The target is a cupin from a Poribacteria bacterium.

Target sequence: MNHVSRSNVEWRGYTSPKGGFEAAGMDYARPMKARESGHPFEVIFLRIPPGQRPWPYHSHAAQWEFYYVMEGSGEMRLEDGPVAIEKGDAMMCPPDEAHQLHNTGEDDLVVQIIADNPPADYCNYPDSGKWAAAGKVFRMQETVYYDGEE

Starting minibinder sequence: GIEVDVKVKDDTVTVTIRIDPDDDEKITITFPKDGSEVKFVKTIDSKGNELVIIFVEYENGDFVILFVRRRKDGSKIIVLIELKDGRIIATIVN

Here is the predicted structure of the unmutated complex.
């Protein structure tokens, strides 16, 4: 039986090195060893302070992400511009659609996130031109026309 | 179905993929094994499909190749190719 009590799961906070991204996550999947057991999806609760973003604007090649707003308000940044979100709203972010949460409200924004676990995926970060896959983060390097051809 | 052929040589890895069984077109990519950790190709095939191919080589000589073909209608084929512990495994991820 796979069960974890709420009292045994804590908010784990993080802040990016320059303070541009900040949140706390409550990860029920880790105590149940979901990743090691090959679970097809994960459930995460995320708490974002006023004014903050939890991570960069990004898209996935394969992963689907579902968001449900439990508390507070804010915005989901999408390609066509931000969409306001509030308690009780839901968002589905399919592959290739870039998105980012932003707490534009005055209270903590708390969301439940359900994401599948595809066997292979990459992330693209349009703001920085970065990519992530297979444990690496990288950019395309410019080269000269004949490099590797002769 | 999708057919995948992988040829590992001393200084290269060559992957050939046939995605459409009714089409003789094959996609062939060769990566050098030159010690750089990541190689990345983004291009358009002859039919206008977007291709993203990522080659990751680890310090122990294992590698991963992630091949993604995206049609204009948004449908895609993802192929994961792994060399791990001396074995090559190809997984099709839809």
């Amino acid at each position: 039986m796979n069960h974890v009590s709420r009292s045994n799961v804590e908010w784990r906070g993080y802040t990016s090195p320059k303070g541009g991204f900040e949140a706390a996550g409550m990860d029920y999947a880790r105590p149940m060893k979901a990743r090691e057991s090959g679970h097809p999806f994960e459930v995460i609760f995320l708490r974002i302070p006023p004014g903050q973003r939890p991570w960069p604007y990004h898209s996935h090649a394969a992963q689907w992400e579902f968001y449900y707003v439990m508390e507070g308000s804010g915005e989901m940044r999408l390609e066509d511009g931000p969409v306001a979100i509030e308690k009780g709203d839901a968002m589905m972010c399919p592959p290739d659609e870039a998105h980012q949460l932003h707490n534009t409200g005055e209270d903590d924004l708390v969301v439940q996130i359900i994401a599948d676990n595809p066997p292979a995926d990459y992330c693209n970060y349009p703001d920085s031109g970065k990519w992530a896959a297979a444990g690496k983060v990288f950019r395309m390097q410019e080269t000269v026309y004949y490099d590797g051809e002769e | 179905g999708i057919e995948v052929d992988v040829k590992v040589k001393d200084d290269t890895v060559t992957v050939t993929i046939r995605i459409d069984p009714d089409d003789d077109e094959k996609i062939t990519i060769t990566f050098p094994k030159d010690g750089s950790e990541v190689k990345f190709v983004k291009t358009i095939d002859s039919k206008g499909n977007e291709l993203v191919i990522i080659f990751v080589e680890y310090e122990n000589g294992d590698f991963v190749i992630l091949f993604v073909r995206r049609r204009k209608d948004g449908s895609k084929i993802i192929v994961l190719i792994e060399l791990k512990d001396g074995r090559i495994i190809a997984t099709i991820v839809n």

Every structure and binding effect described here is predicted; none is measured.

## Step 1: Two charges and two valines

If we introduce E37->K, V56->T, V64->L and R70->T into the binder, predicted binding becomes much looser. The starting design remains our template, the best design so far and the base for further edits.

In it, E37 and R70 form salt bridges with target K136 and D96 respectively, and both valines rest against target A134. The new side chains cannot make those bridges, but the variant has no reliable pose to inspect.

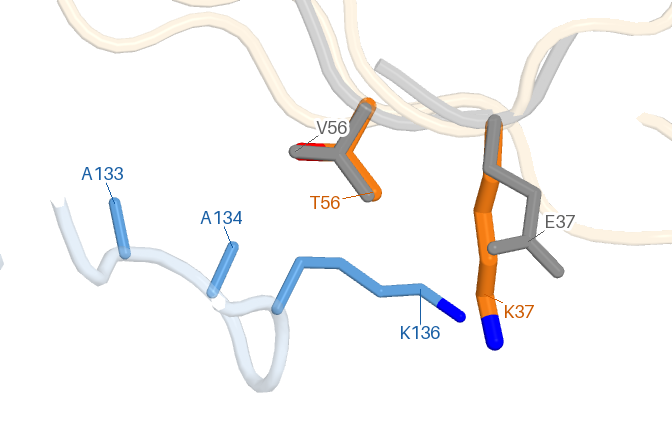
V56->T and E37->K, overlaid on the template's pose near target A133, A134 and K136, with old side chains gray, new ones orange and target residues blue. Only one of the repeated predictions is pictured each time, with dashes for its possible hydrogen bonds; the discussion ignores those that don't recur across predictions.

## Step 2: Lysine in the sheet

For K9->D, V56->K, L66->F and L80->I, the prediction is greatly weakened binding. Binder V56 normally sits against target A134 and K136, so a lysine there may bring two positive charges together. With the pose uncertain, that remains an inference.

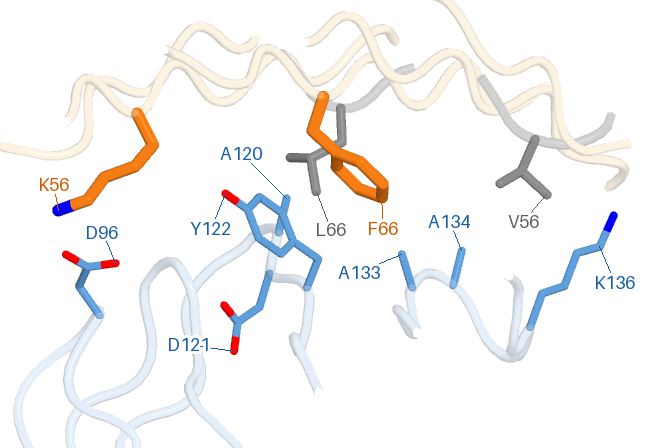
L66->F and V56->K, with target residues including Y122, A134 and K136.

## Step 3: Moving glutamates

Here's the takeaway for E37->V, R70->E and I78->E: predicted binding deteriorates sharply. Binder V37 still touches target K136 but cannot pair with its charge. At position 70, attraction to target D96 gives way to likely repulsion, while E78 puts a charge against the nonpolar target A62.

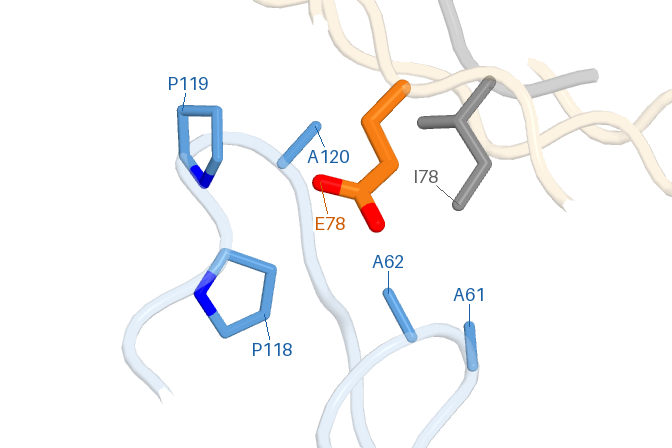
I78->E, with target A61, A62 and P118 to A120.

## Step 4: A tyrosine and an arginine

Following Y58->V, V64->I and I78->R, computed affinity falls steeply, and no dependable pose emerges. The template's Y58 hydrogen-bonds to the backbone of target A134, which a valine side chain cannot do. The long, charged R78 may also fit poorly beside target A62.

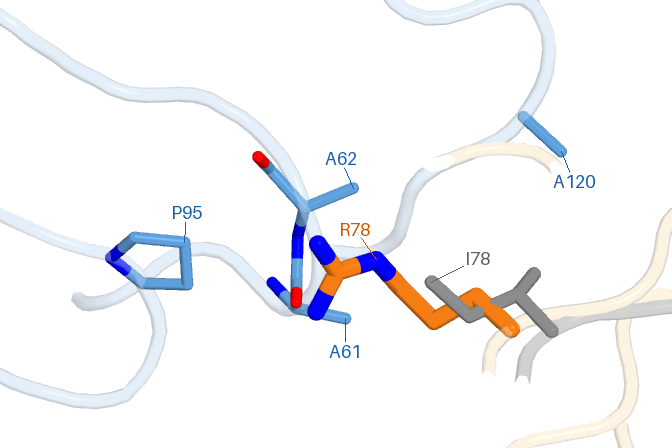
I78->R, overlaid on the template's pose near target A61, A62, P95 and A120.

## Step 5: Relocating a phenylalanine

The T12->I, F40->T, L66->F and L80->I variant is predicted to bind more weakly than the template. Binder F40 lies against target W131, F138 and M140. Threonine gives up W131 and gains a hydrogen bond to the backbone of target Q141, perhaps a poor trade on this hydrophobic patch. Meanwhile, position 66 exchanges target D121 and Y122 for A120, A133 and A134.

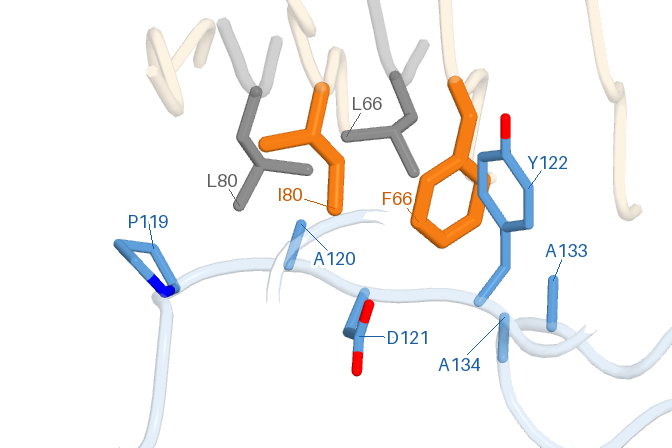
L66->F and L80->I, with target P119 to Y122, A133 and A134.

## Step 6: Familiar edits in new company

If we introduce E37->K, V52->T and L66->F, modelled binding stays about level, and we keep the template. Binder K37 leaves target K136, and T52 only grazes target Y122, but F66 covers target A120, Y122, A133 and A134. Either the salt bridge at 37 is dispensable or the ring's wider reach offsets the losses.

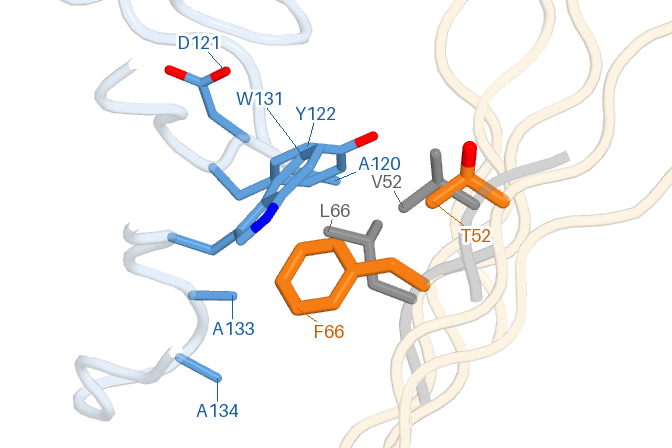
L66->F and V52->T, with target residues including Y122, W131 and A133.

## Step 7: A shorter acid

For I2->V, E37->D, E59->K and V79->I, predicted binding is essentially unchanged, so none is carried forward. Aspartate at 37 still reaches target K136 and keeps the salt bridge. The other three positions make no lasting contact with the target.

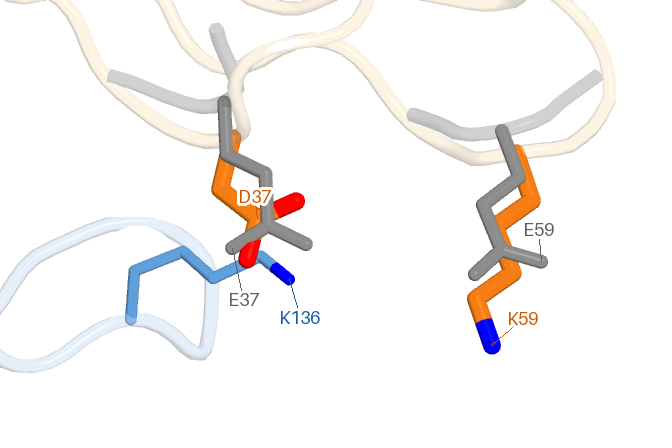
E37->D and E59->K, with target K136.

## Step 8: Resizing three hydrophobic residues

The takeaway for V38->L, I54->V and V56->L is that predicted binding deteriorates badly. In the template, these residues together cover target Y122, A133, A134, K136 and F138. Each edit adds or removes just one carbon, suggesting that shape matters here as well as hydrophobicity, although the variant cannot be placed reliably.

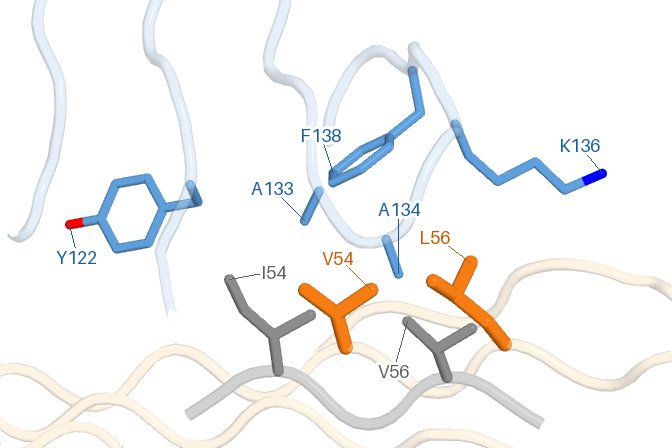
V56->L and I54->V, with target Y122, A133, A134, K136 and F138.

## Step 9: Two hydroxyl groups

Following V64->S, R69->K and V93->T, expected affinity decreases. Binder S64 hardly reaches target A134, and T93 trades packing against target P119 for a hydrogen bond to the A120 backbone. Elsewhere, binder V52 and L80 lose their hold on target Y122 and A120 respectively. The lost packing may outweigh the new contacts.

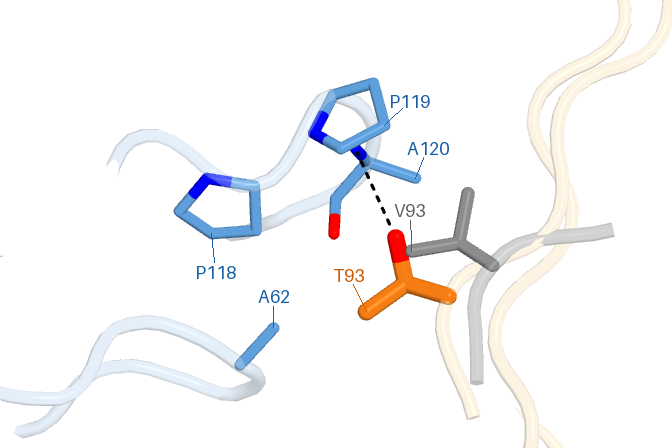
V93->T, with target A62, P118, P119 and A120.

## Step 10: Neutralizing three charges

The E37->Q, K42->L and R70->I variant is modelled as a weaker binder than the template. These positions lose their respective target partners, K136, W131 and D96, and the pose shifts. Since step 6 tolerates losing the bridge at 37, the edits at 42 and 70 are the likelier causes.

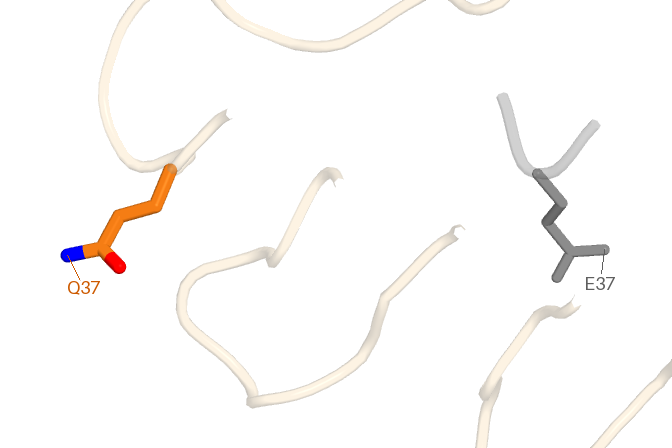
E37->Q, with the template overlaid on the variant's pose and no target residue close enough to draw.

## Step 11: Adjusting three valines

If we introduce I2->P, V52->L, V79->I and V93->T, we see tighter predicted binding. All four edits enter the template.

The longer L52 keeps target Y122 and also reaches M140. Binder I54 moves its contact from target Y122 to M140, and R70 gains a hydrogen bond to Y122, though F40 loses target W131 and F138. T93 still meets target P119, while P2 and I79 have no steady target contact. Packing around the flexible, nonpolar M140 is a plausible explanation, but no edit is tested alone.

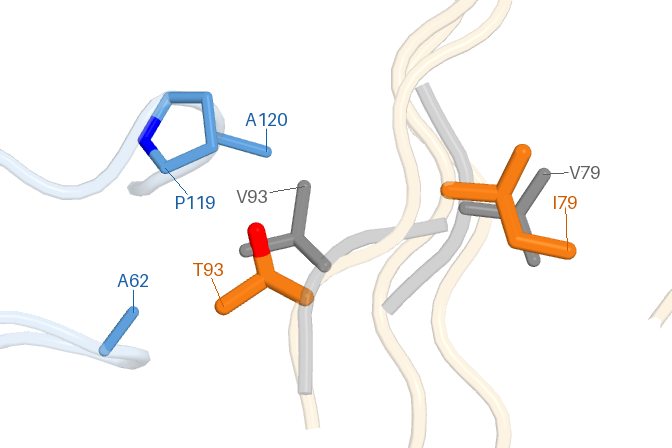
V93->T and V79->I, with target A62, P119 and A120.

## Step 12: Polar residues at 40 and 54

For E37->Y, F40->Q, I54->R and I78->L, the prediction is much weaker binding than the new template's. Binder R54 abandons target F138 and M140 for W131, and Y37 loses target K136. The pose shifts, leaving L78 against target A120, D121 and Y122. A charged side chain probably suits the hydrophobic surface beneath position 54 poorly.

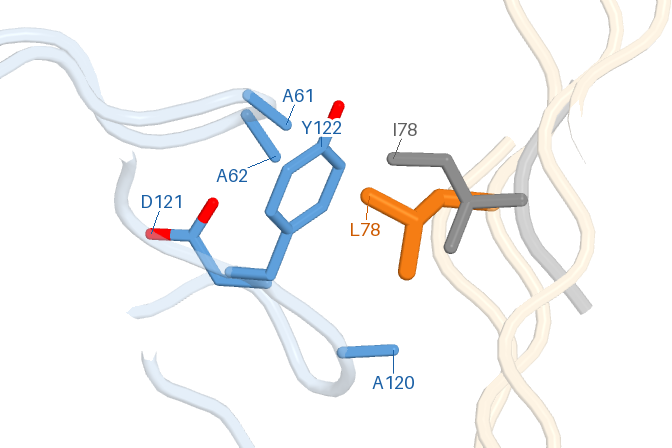
I78->L, with target A61, A62 and A120 to Y122.

## Step 13: Rings at 56 and 80

Here's the takeaway for I54->N, V56->Y, L80->W and T93->L: computed binding deteriorates severely. Asparagine replaces the nonpolar side chain facing target F138 and M140, and the large rings may crowd the surface around target A134 and A120. There is no trustworthy pose to check either idea.

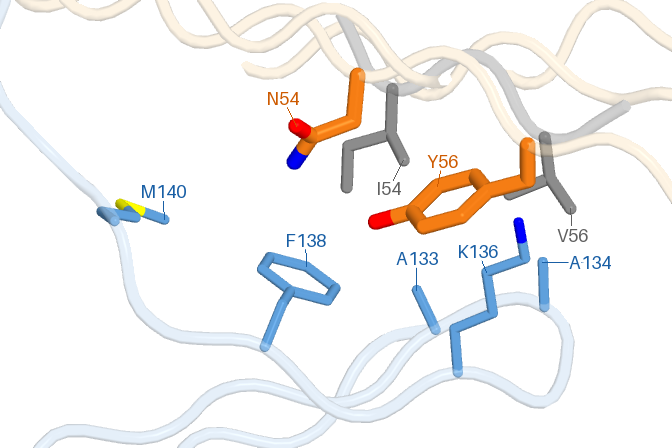
V56->Y and I54->N, with target A133, A134, K136, F138 and M140.

## Step 14: Basic residues and an alanine

Following E37->R, L52->A and R70->K, predicted affinity drops far below the template's. Binder R37 loses target K136, and both A52 and I54 lose target M140. K70 keeps the bridge to target D96 but not the hydrogen bond to Y122. Several contacts gained in step 11 are thus undone, which may explain part of the drop.

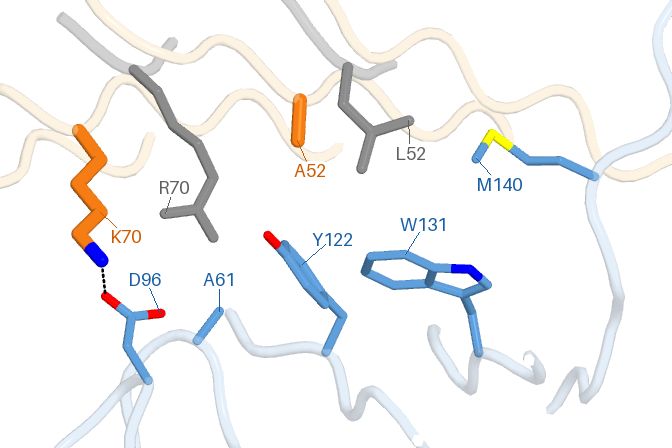
R70->K and L52->A, with target A61, D96, Y122, W131 and M140.

## Step 15: Three smaller side chains

The E37->D, V64->S and T91->S variant is predicted to be a stronger binder, and it becomes the template.

D37 keeps its bridge to target K136, and S91 stays against target P119. S64 only brushes target A134, and L52 loses target Y122, but L80 now meets target A120 and T93 gains both A62 and A120. Smaller side chains may let this edge of the sheet settle closer. V64->S also appears in the weaker step 9 variant, so we cannot call it helpful on its own.

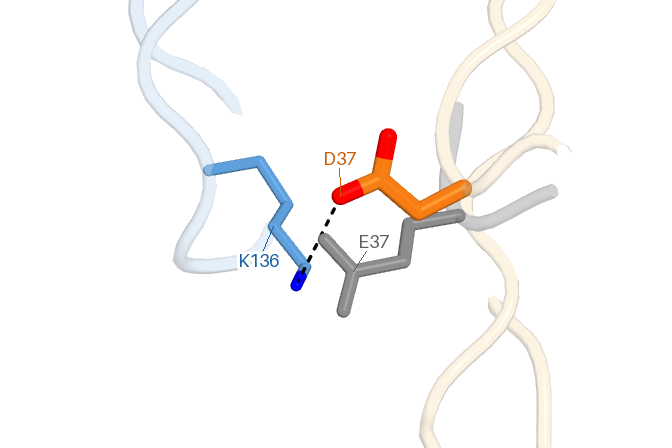
E37->D, with target K136.

## Step 16: Adding bulk

If we introduce V68->Y, L80->F, S91->M and I92->F, modelled binding becomes far looser, and the template stands. The new rings all touch the target, but M91 leaves target P119. Binder R70 and T93 also lose their hydrogen bonds to target Y122 and the A120 backbone, possibly because the extra bulk disturbs the close fit.

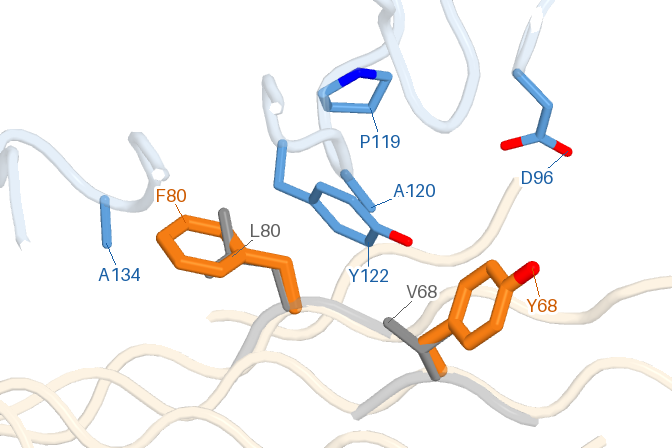
L80->F and V68->Y, with target D96, P119, A120, Y122 and A134.

## What this target wants

The best design comes from step 15 and is predicted to bind far better than the start. It carries I2->P, E37->D, V52->L, V64->S, V79->I, T91->S and V93->T.

Final sequence: GPEVDVKVKDDTVTVTIRIDPDDDEKITITFPKDGSDVKFVKTIDSKGNELLIIFVEYENGDFSILFVRRRKDGSKIIILIELKDGRIIASITN

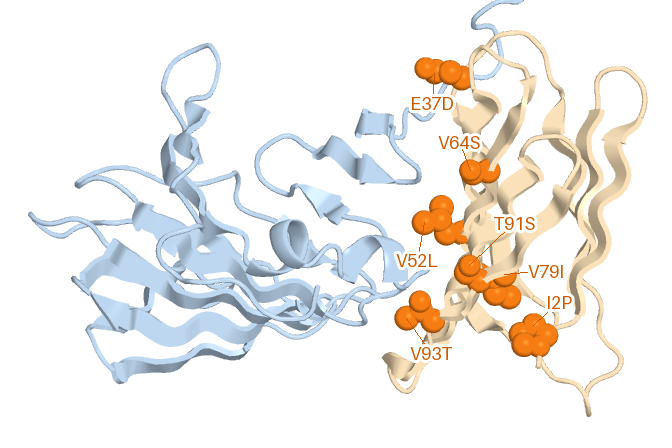
The final complex, with the target pale blue, the binder pale orange and side chains that differ from the start as orange spheres.

The predictions favor a sheet with a hydrophobic center. Binder F40, L52 and I54 gather around target M140; V38 and V56 together cover A134, K136 and F138; L66 and V68 meet Y122; and I78 and L80 lie against A120.

Around that center, they favor specific polar partners: binder R70 and K76 for target D96, Y58 for the A134 backbone, and small S91 and T93 for the P118 to A120 loop. An acid at 37 suits target K136, though one variant manages without it.

Because the edits come in groups, the warnings are inferences. The predictions argue against replacing binder R70, charging positions 54, 56 or 78, reshaping I54 and V56 even modestly, or putting a large ring at 80.